# Mutating a minibinder against shikimate kinase

The target is shikimate kinase from Lactobacillales, an enzyme of the pathway leading to aromatic amino acids. Its binding site spans helices and loops, mixing aromatic and aliphatic side chains with charges of both signs.

Target sequence: MSLIVLIGAQAVGKMTVGKELEKIIDGKLLYNHQTIDLYADFLGFTKETFRLSDMTRRELFQSFVVNKKDNLTKSIIFTIMIGFSEAYDRQFLQEIAAIFLDADEEVYFVELVTDLETRIERNVGEDRLAAKPSKRNLDFSHNELITSHKKWRLVSLPGELEALEPRAKTMTIDNTHRTPEATARKIKETFHL

The binder has 63 residues and meets this site with two helices.

Starting sequence: MTIEERIEYLEDTKEQVIGIVAGLKEEIAAGRGTPEIHDDLHFNKRLVFLLSEVIAELEMLLQ

Structure prediction before any mutation:
């Protein structure tokens, strides 16, 4: 059994890489907003929704390591954006990793990094914002987004992710010039998945 | 709901949350910054971040 955590900032392609990885390993993708959307459809985007989403992820992972041979797949591929400046985010990552590691199962951290210019282009909201009249206060929205991105530090410092959980197997991959398929193959090869 | 319709819903939600953030900042500037208001500001700033990430991921699926 294993947990494969795809970590990265906005627009690095966590979900698309996760979908390609799902095709070539015995694993199943659980993408970040999947459990959030479940509760948000009834409760809105509230603190309670995020509490329930995090609880659901934790309970799923606990059941997965207990159920072992009865599982439909060997691995969970989980996508998440981590603010490394935020104690809550670091603690959540440590907690989900510990569920597997304390059960003598493998944890893989894969940090996806993409250069800033490519991330901005992949954040296609700029083109769609230009087409939507309701988004006429673009300067305020754009400035707040940029300020929030800088505040939440979405990329680990050298050695930081490894230090966060030394028992996990960790890699960083720059996918600026790689397809999602090529990125997924590199992950598989690096960890022998 | 189509992926395009979901993106539009999330973009509208994000705009509303940006307005909430602005309102909370006004409360703090007016001297009404309770611990609850600061906590709500932190939460809603992160929610803008999450919504932006989800929109970007969904838009990459359309390509």
């Amino acid at each position: 059994m294993s947990l494969i955590v795809l970590i990265g900032a906005q627009a690095v392609g966590k979900m698309t890489v996760g979908k390609e990885l799902e095709k070539i390993i015995d694993g199943k993708l659980l993408y970040n907003h999947q459990t959030i959307d479940l509760y948000a459809d009834f409760l809105g985007f509230t603190k309670e929704t995020f509490r329930l989403s995090d609880m659901t992820r934790r309970e799923l992972f606990q059941s997965f390591v207990v159920n072992k041979k009865d599982n439909l797949t060997k691995s969970i591929i989980f996508t998440i954006m981590i603010g490394f400046s935020e104690a809550y985010d670091r603690q959540f990552l440590q907690e989900i990793a510990a569920i597997f590691l304390d059960a003598d199962e493998e944890v893989y951290f894969v940090e996806l990094v993409t250069d800033l210019e490519t991330r901005i282009e992949r954040n296609v909201g700029e083109d769609r914002l230009a087409a939507k009249p309701s988004k006429r206060n673009l300067d305020f929205s754009h400035n707040e987004l940029i300020t929030s991105h800088k505040k939440w530090r979405l990329v680990s410092l050298p050695g930081e992710l490894e230090a966060l959980e030394p028992r996990a197997k960790t890699m960083t991959i720059d996918n600026t010039h790689r397809t999602p398929e090529a990125t997924a193959r590199k992950i598989k090869e690096t960890f022998h998945l | 709901m189509t992926i395009e319709e979901r993106i539009e819903y999330l973009e509208d939600t994000k705009e509303q949350v940006i307005g909430i953030v602005a309102g909370l900042k006004e409360e703090i500037a007016a001297g009404r910054g309770t611990p609850e208001i600061h906590d709500d500001l932190h939460f809603n700033k992160r929610l803008v971040f999450l919504l932006s990430e989800v929109i970007a991921e969904l838009e990459m699926l359309l390509q």

All structures and binding effects described here are computed, not measured. Each mutant is made from, and compared with, the working design, meaning the best one so far.

## 1. R to N at position 6

Predicted affinity following this mutation turns out far lower. The binder's R6, in helix 1, rests against the target's D37 and forms salt bridges with D37 and D41. Asparagine is shorter and neutral, so losing that charge pairing is a likely cause, although the mutant cannot be placed reliably on the target. R6 stays.

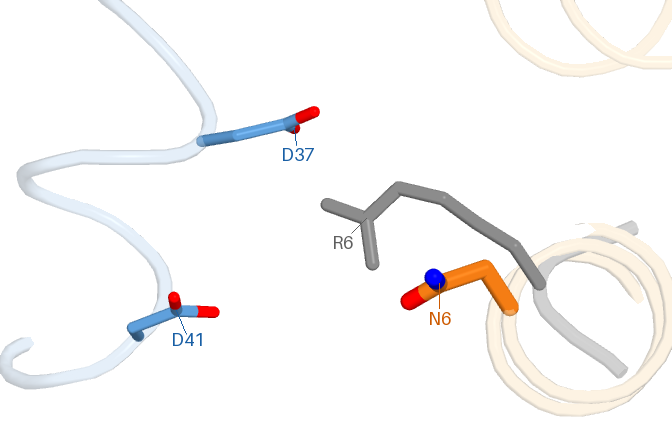
R to N at position 6, with the old side chain gray, the new one orange and target residues D37 and D41 blue. These views use one predicted model apiece and draw its polar contacts as dashes; the text counts only contacts that most of the models share.

## 2. V to T at position 54

With threonine in place, the binder is predicted to bind about the same. Both side chains lie against the target's H33 from helix 2. Threonine has nearly the shape of valine, which probably preserves the fit. A salt bridge also appears between binder E8 and target K135, without evident benefit. V54 stays.

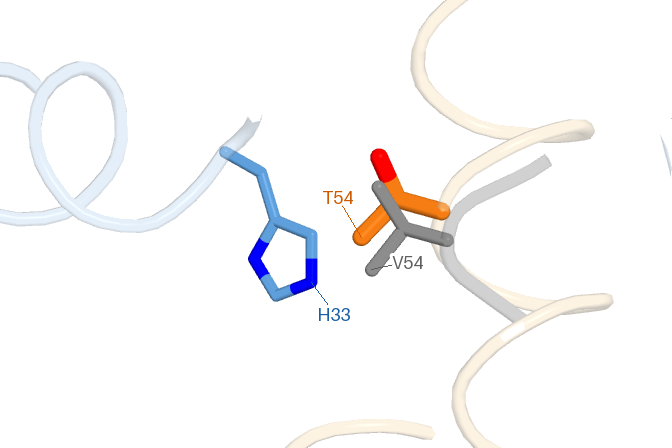
V to T at position 54, beside target H33.

## 3. F to V at position 43

Against the working design, this mutant is at a large disadvantage in predicted binding. The binder's F43 ring, in helix 2, touches target T46, K47 and F50. Valine presumably cannot cover the same surface, and no dependable bound arrangement emerges. F43 stays.

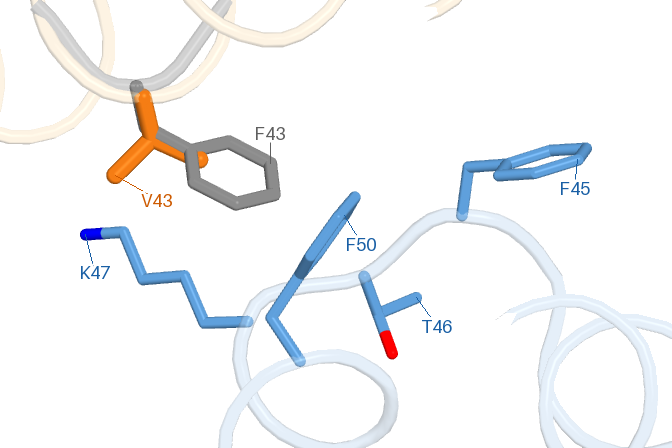
F to V at position 43, laid onto the earlier design's pose, with target F45, T46, K47 and F50.

## 4. A to M at position 56

Computed affinity turns out essentially unchanged. Alanine and methionine both touch the target's A11 from helix 2. The longer side chain seems to fit without finding another partner, and the working design keeps A56.

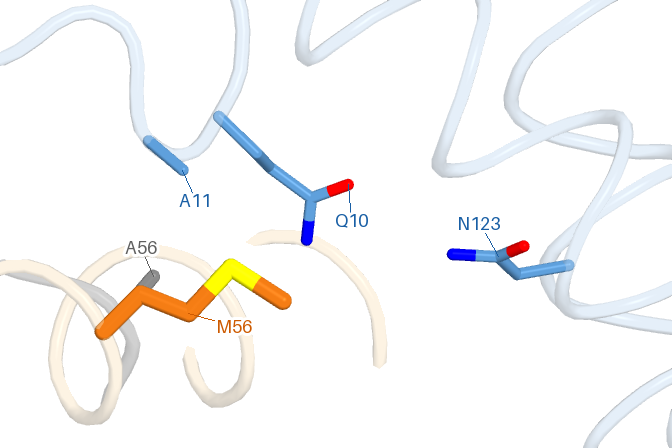
A to M at position 56, with target Q10, A11 and N123.

## 5. L to F at position 47

With phenylalanine here, the binder is expected to bind worse. Its L47, in helix 2, nestles against target F45 and F50, whereas the mutant's placement is uncertain. Both side chains are hydrophobic, so the result suggests that shape matters too: a broad, rigid ring may not fit where leucine does. L47 stays.

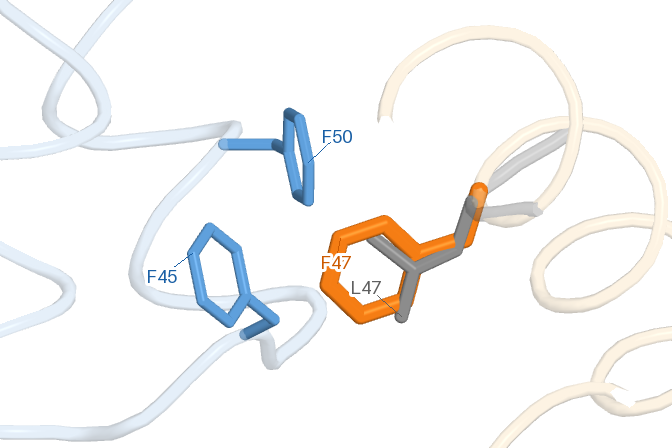
L to F at position 47, laid onto the earlier design's pose, with target F45 and F50.

## 6. R to Y at position 6, D to Q at position 40, S to L at position 52, M to Y at position 60

In predicted binding, the advantage goes to the working design. There, binder R6 pairs with target D37 and D41, and binder D40 with target K47. Binder S52 only grazes target Q10, while binder M60 lies against target A11, G13 and R122.

The mutant has no trustworthy bound model. Lost charges or added bulk could be responsible, but their effects cannot be separated. None of these mutations is kept.

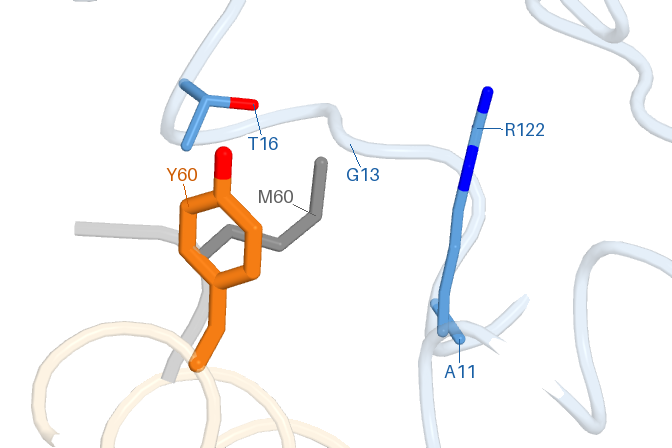
M to Y at position 60, with target A11, G13, T16 and R122.

## 7. E to Y at position 57

Modelled affinity turns out far lower. The binder's E57, in helix 2, hydrogen-bonds to the backbone of target K14 and M15, forms a salt bridge with that lysine and rests against the methionine. A carboxylate suits backbone NH groups beside a positive charge. Bulky, neutral tyrosine probably cannot substitute, and the mutant finds no convincing placement. E57 stays.

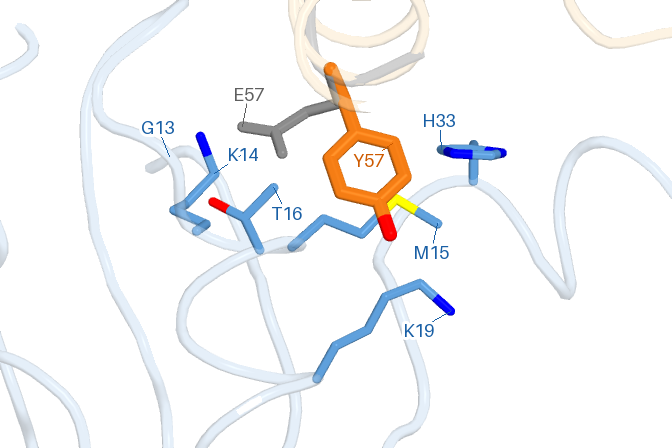
E to Y at position 57, laid onto the earlier design's pose, with target residues including G13, K14, M15 and T16.

## 8. K to H at position 14

With histidine in place, the binder is expected to bind about equally well. The binder's own K14, in helix 1, has no lasting contact with the target. H14 gains a hydrogen bond to target E144, but such a bond may do little more than replace one to water. The mutation is not carried forward.

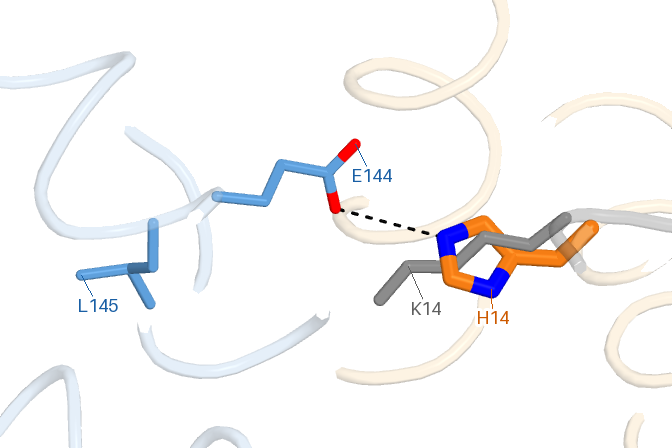
K to H at binder position 14, with target E144 and L145.

## 9. L to E at position 47

Predicted binding strongly favors the working design over this mutant. Glutamate puts a charge where binder L47 meets the rings of target F45 and F50. Burying an unpaired charge is costly, which is a likely explanation, though the mutant's contacts cannot be established. L47 stays.

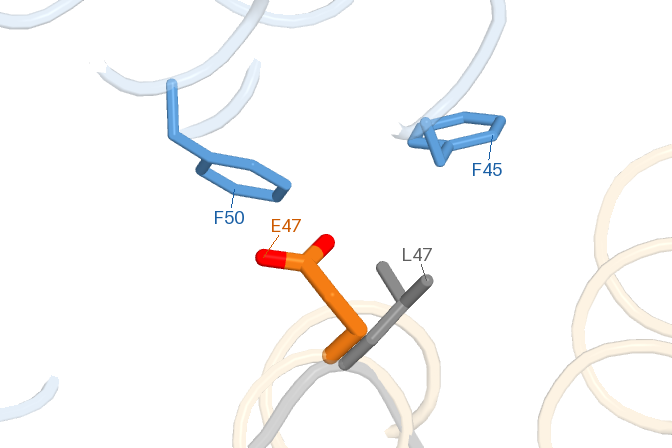
L to E at position 47, laid onto the earlier design's pose, with target F45 and F50.

## 10. F to E at position 43

Predicted affinity turns out far lower, and the bound arrangement is again uncertain. Glutamate, like valine, removes the ring that covers target T46, K47 and F50. Even a possible attraction to that lysine does not compensate, suggesting that broad nonpolar contact matters more here. F43 stays.

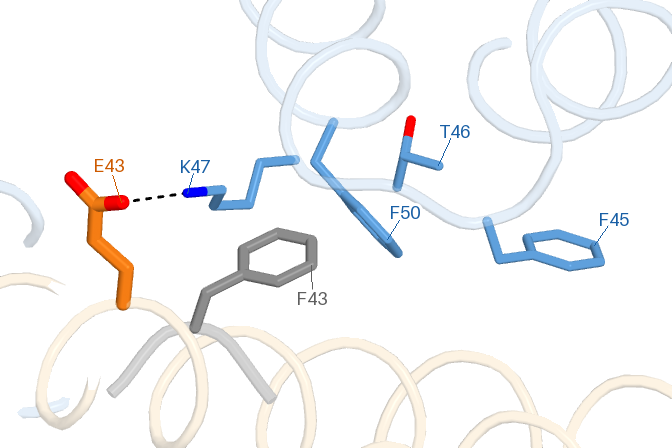
F to E at position 43, with target F45, T46, K47 and F50.

## 11. K to R at position 14

With arginine in place, the binder is predicted to bind better. The mutation preserves the positive charge, and neither side chain holds a persistent contact with the target, so the contacts do not explain the gain. R14 joins the working design.

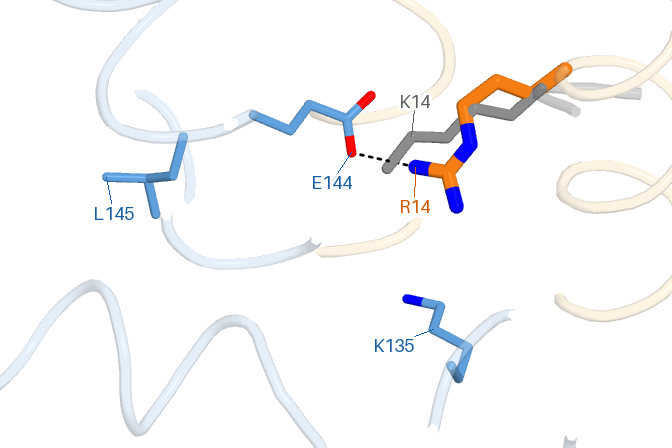
K to R at binder position 14, with target K135, E144 and L145.

## 12. K to E at position 45

Against the working design, the advantage in computed binding goes to the mutant. Binder K45, in helix 2, sits close to the similarly charged target K151. E45 forms a salt bridge with it, probably turning repulsion into attraction.

Elsewhere, binder R14 now touches target F140, and binder R46 pairs with target E86. Binder E11 loses its salt bridge to target K132, and binder E59 its packing against target R128. E45 is carried forward.

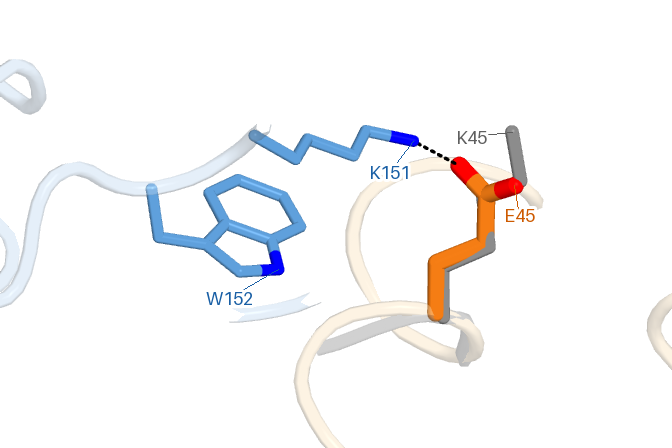
K to E at position 45, with target K151 and W152.

## 13. F to R at position 49

Modelled affinity turns out higher. In the working design, F49 in helix 2 leans on target W152. Arginine keeps that contact, touches target M81 and forms a salt bridge with target D89. Its long stem and charged tip appear to suit a hydrophobic patch with an acidic edge.

Binder E4 and E45 also gain packing against target R128 and K151, respectively, while contacts from binder D12 to target K135 and binder E53 to target Q10 lapse. R49 is carried forward.

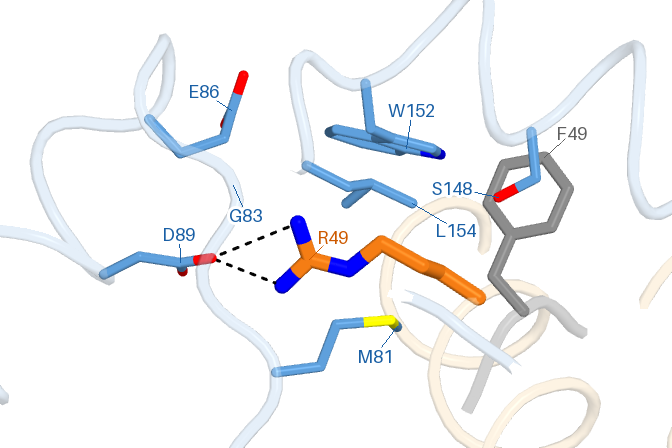
F to R at position 49, with target residues including M81, D89 and W152.

## 14. E to P at position 11, I to K at position 18, E to R at position 45, R to E at position 49

With these mutations, the binder is expected to bind far worse, and it cannot be positioned with confidence. The charge reversals put like charges near target K151 and D89. Proline removes binder E11's salt bridge to target R128 and may distort helix 1, while lysine brings a charge to where binder I18 touches target F140. Any of these could contribute, and none is kept.

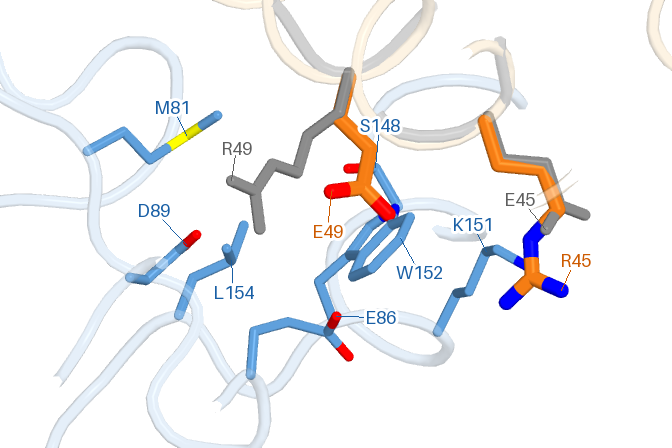
R to E at position 49 and E to R at position 45, laid onto the earlier design's pose, with target residues including D89, K151 and W152.

## 15. I to W at position 7

The working design holds a large advantage in predicted binding. Its I7, in helix 1, rests against target R128, whereas tryptophan makes no stable contact. Binder E4 also loses its packing against R128, and binder E8 its packing and salt bridge with target K132. The large ring may unsettle this end of the helix, and a new hydrogen bond from binder E53 to target N32 does not compensate. I7 stays.

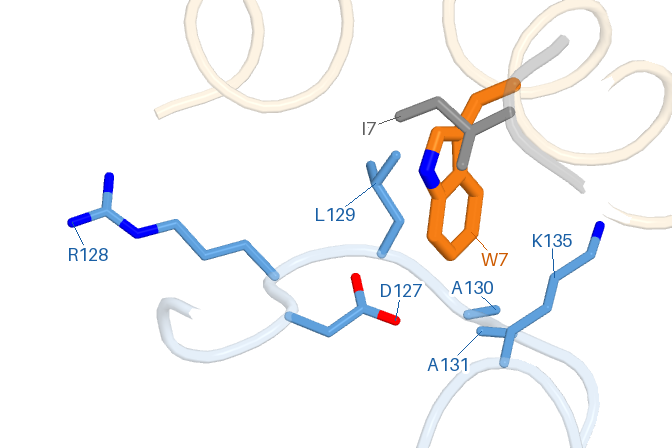
I to W at position 7, with target D127 through A131 and K135.

## 16. R to W at position 6

Computed affinity turns out far lower. Tryptophan touches target D37 but cannot reproduce arginine's salt bridges to D37 and D41. As with asparagine, the missing positive charge is the likely problem. Binder E53 gains a hydrogen bond to target N32, while binder Q63 loses one to the backbone of target V124. R6 stays.

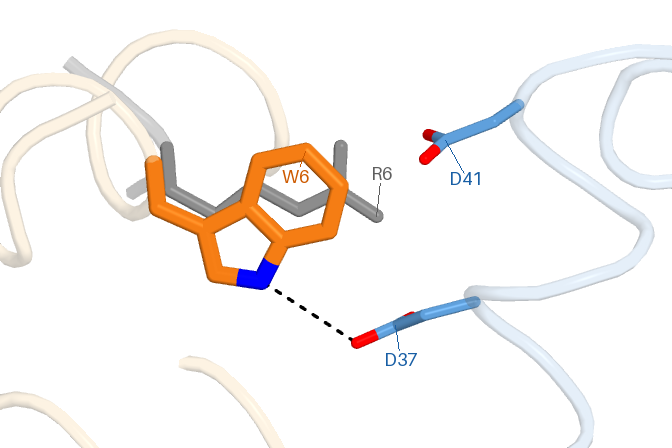
R to W at position 6, with target D37 and D41.

## 17. I to V at position 18, R to K at position 46, R to L at position 49, L to Y at position 50

With these mutations, the binder is predicted to bind better. Binder V18 preserves the contact with target F140. Binder K46 still meets target D89 and W152, but lacks arginine's salt bridge to target E86. Binder L49 gives up its position's bridge to D89 and touches target L154 as well as M81 and W152.

Binder Y50 keeps leucine's contacts with target I36 and F50 and extends to target H33 and F45. Binder E53 and A56 also gain contact with target Q10. Broader packing may outweigh the lost salt bridges, but no single mutation can be credited. All are kept.

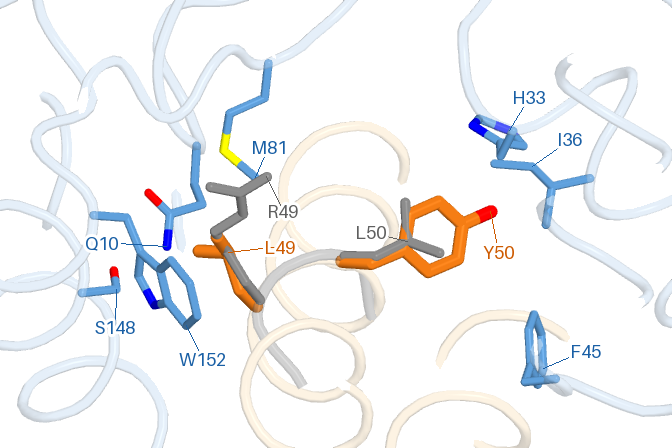
R to L at position 49 and L to Y at position 50, with target residues including H33, I36, F45, M81 and W152.

## The final design

Mutant 17 ranks best overall, with a confidently modelled interface and far better predicted binding than the start. It differs from the start by carrying R14, V18, E45, K46, L49 and Y50.

Final sequence: MTIEERIEYLEDTREQVVGIVAGLKEEIAAGRGTPEIHDDLHFNEKLVLYLSEVIAELEMLLQ

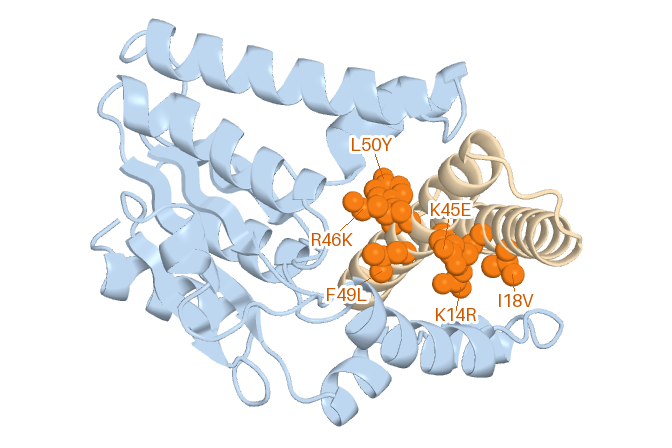
The final complex, with the target pale blue, the binder pale orange and side chains that differ from the start as orange spheres.

## What this target wants from a binder

The predictions favor a hydrophobic center on helix 2, with aromatic F43 and aliphatic L47 against the target surface around F45 and F50. Binder L49 and Y50 extend the packing, though they are supported only as part of a combination. Arginine is also favored over phenylalanine at position 49.

Around this center, the predictions favor complementary charges: binder R6 by target D37 and D41, binder E45 by target K151, and binder E57 by target K14 and its neighboring backbone. Arginine is preferred at binder position 14 for unclear reasons, while threonine at 54 and methionine at 56 make little difference.

The predictions argue against neutral replacements for binder R6 or E57, a small or acidic residue at 43, phenylalanine or glutamate at 47, tryptophan at 7, and like charges facing each other across the interface.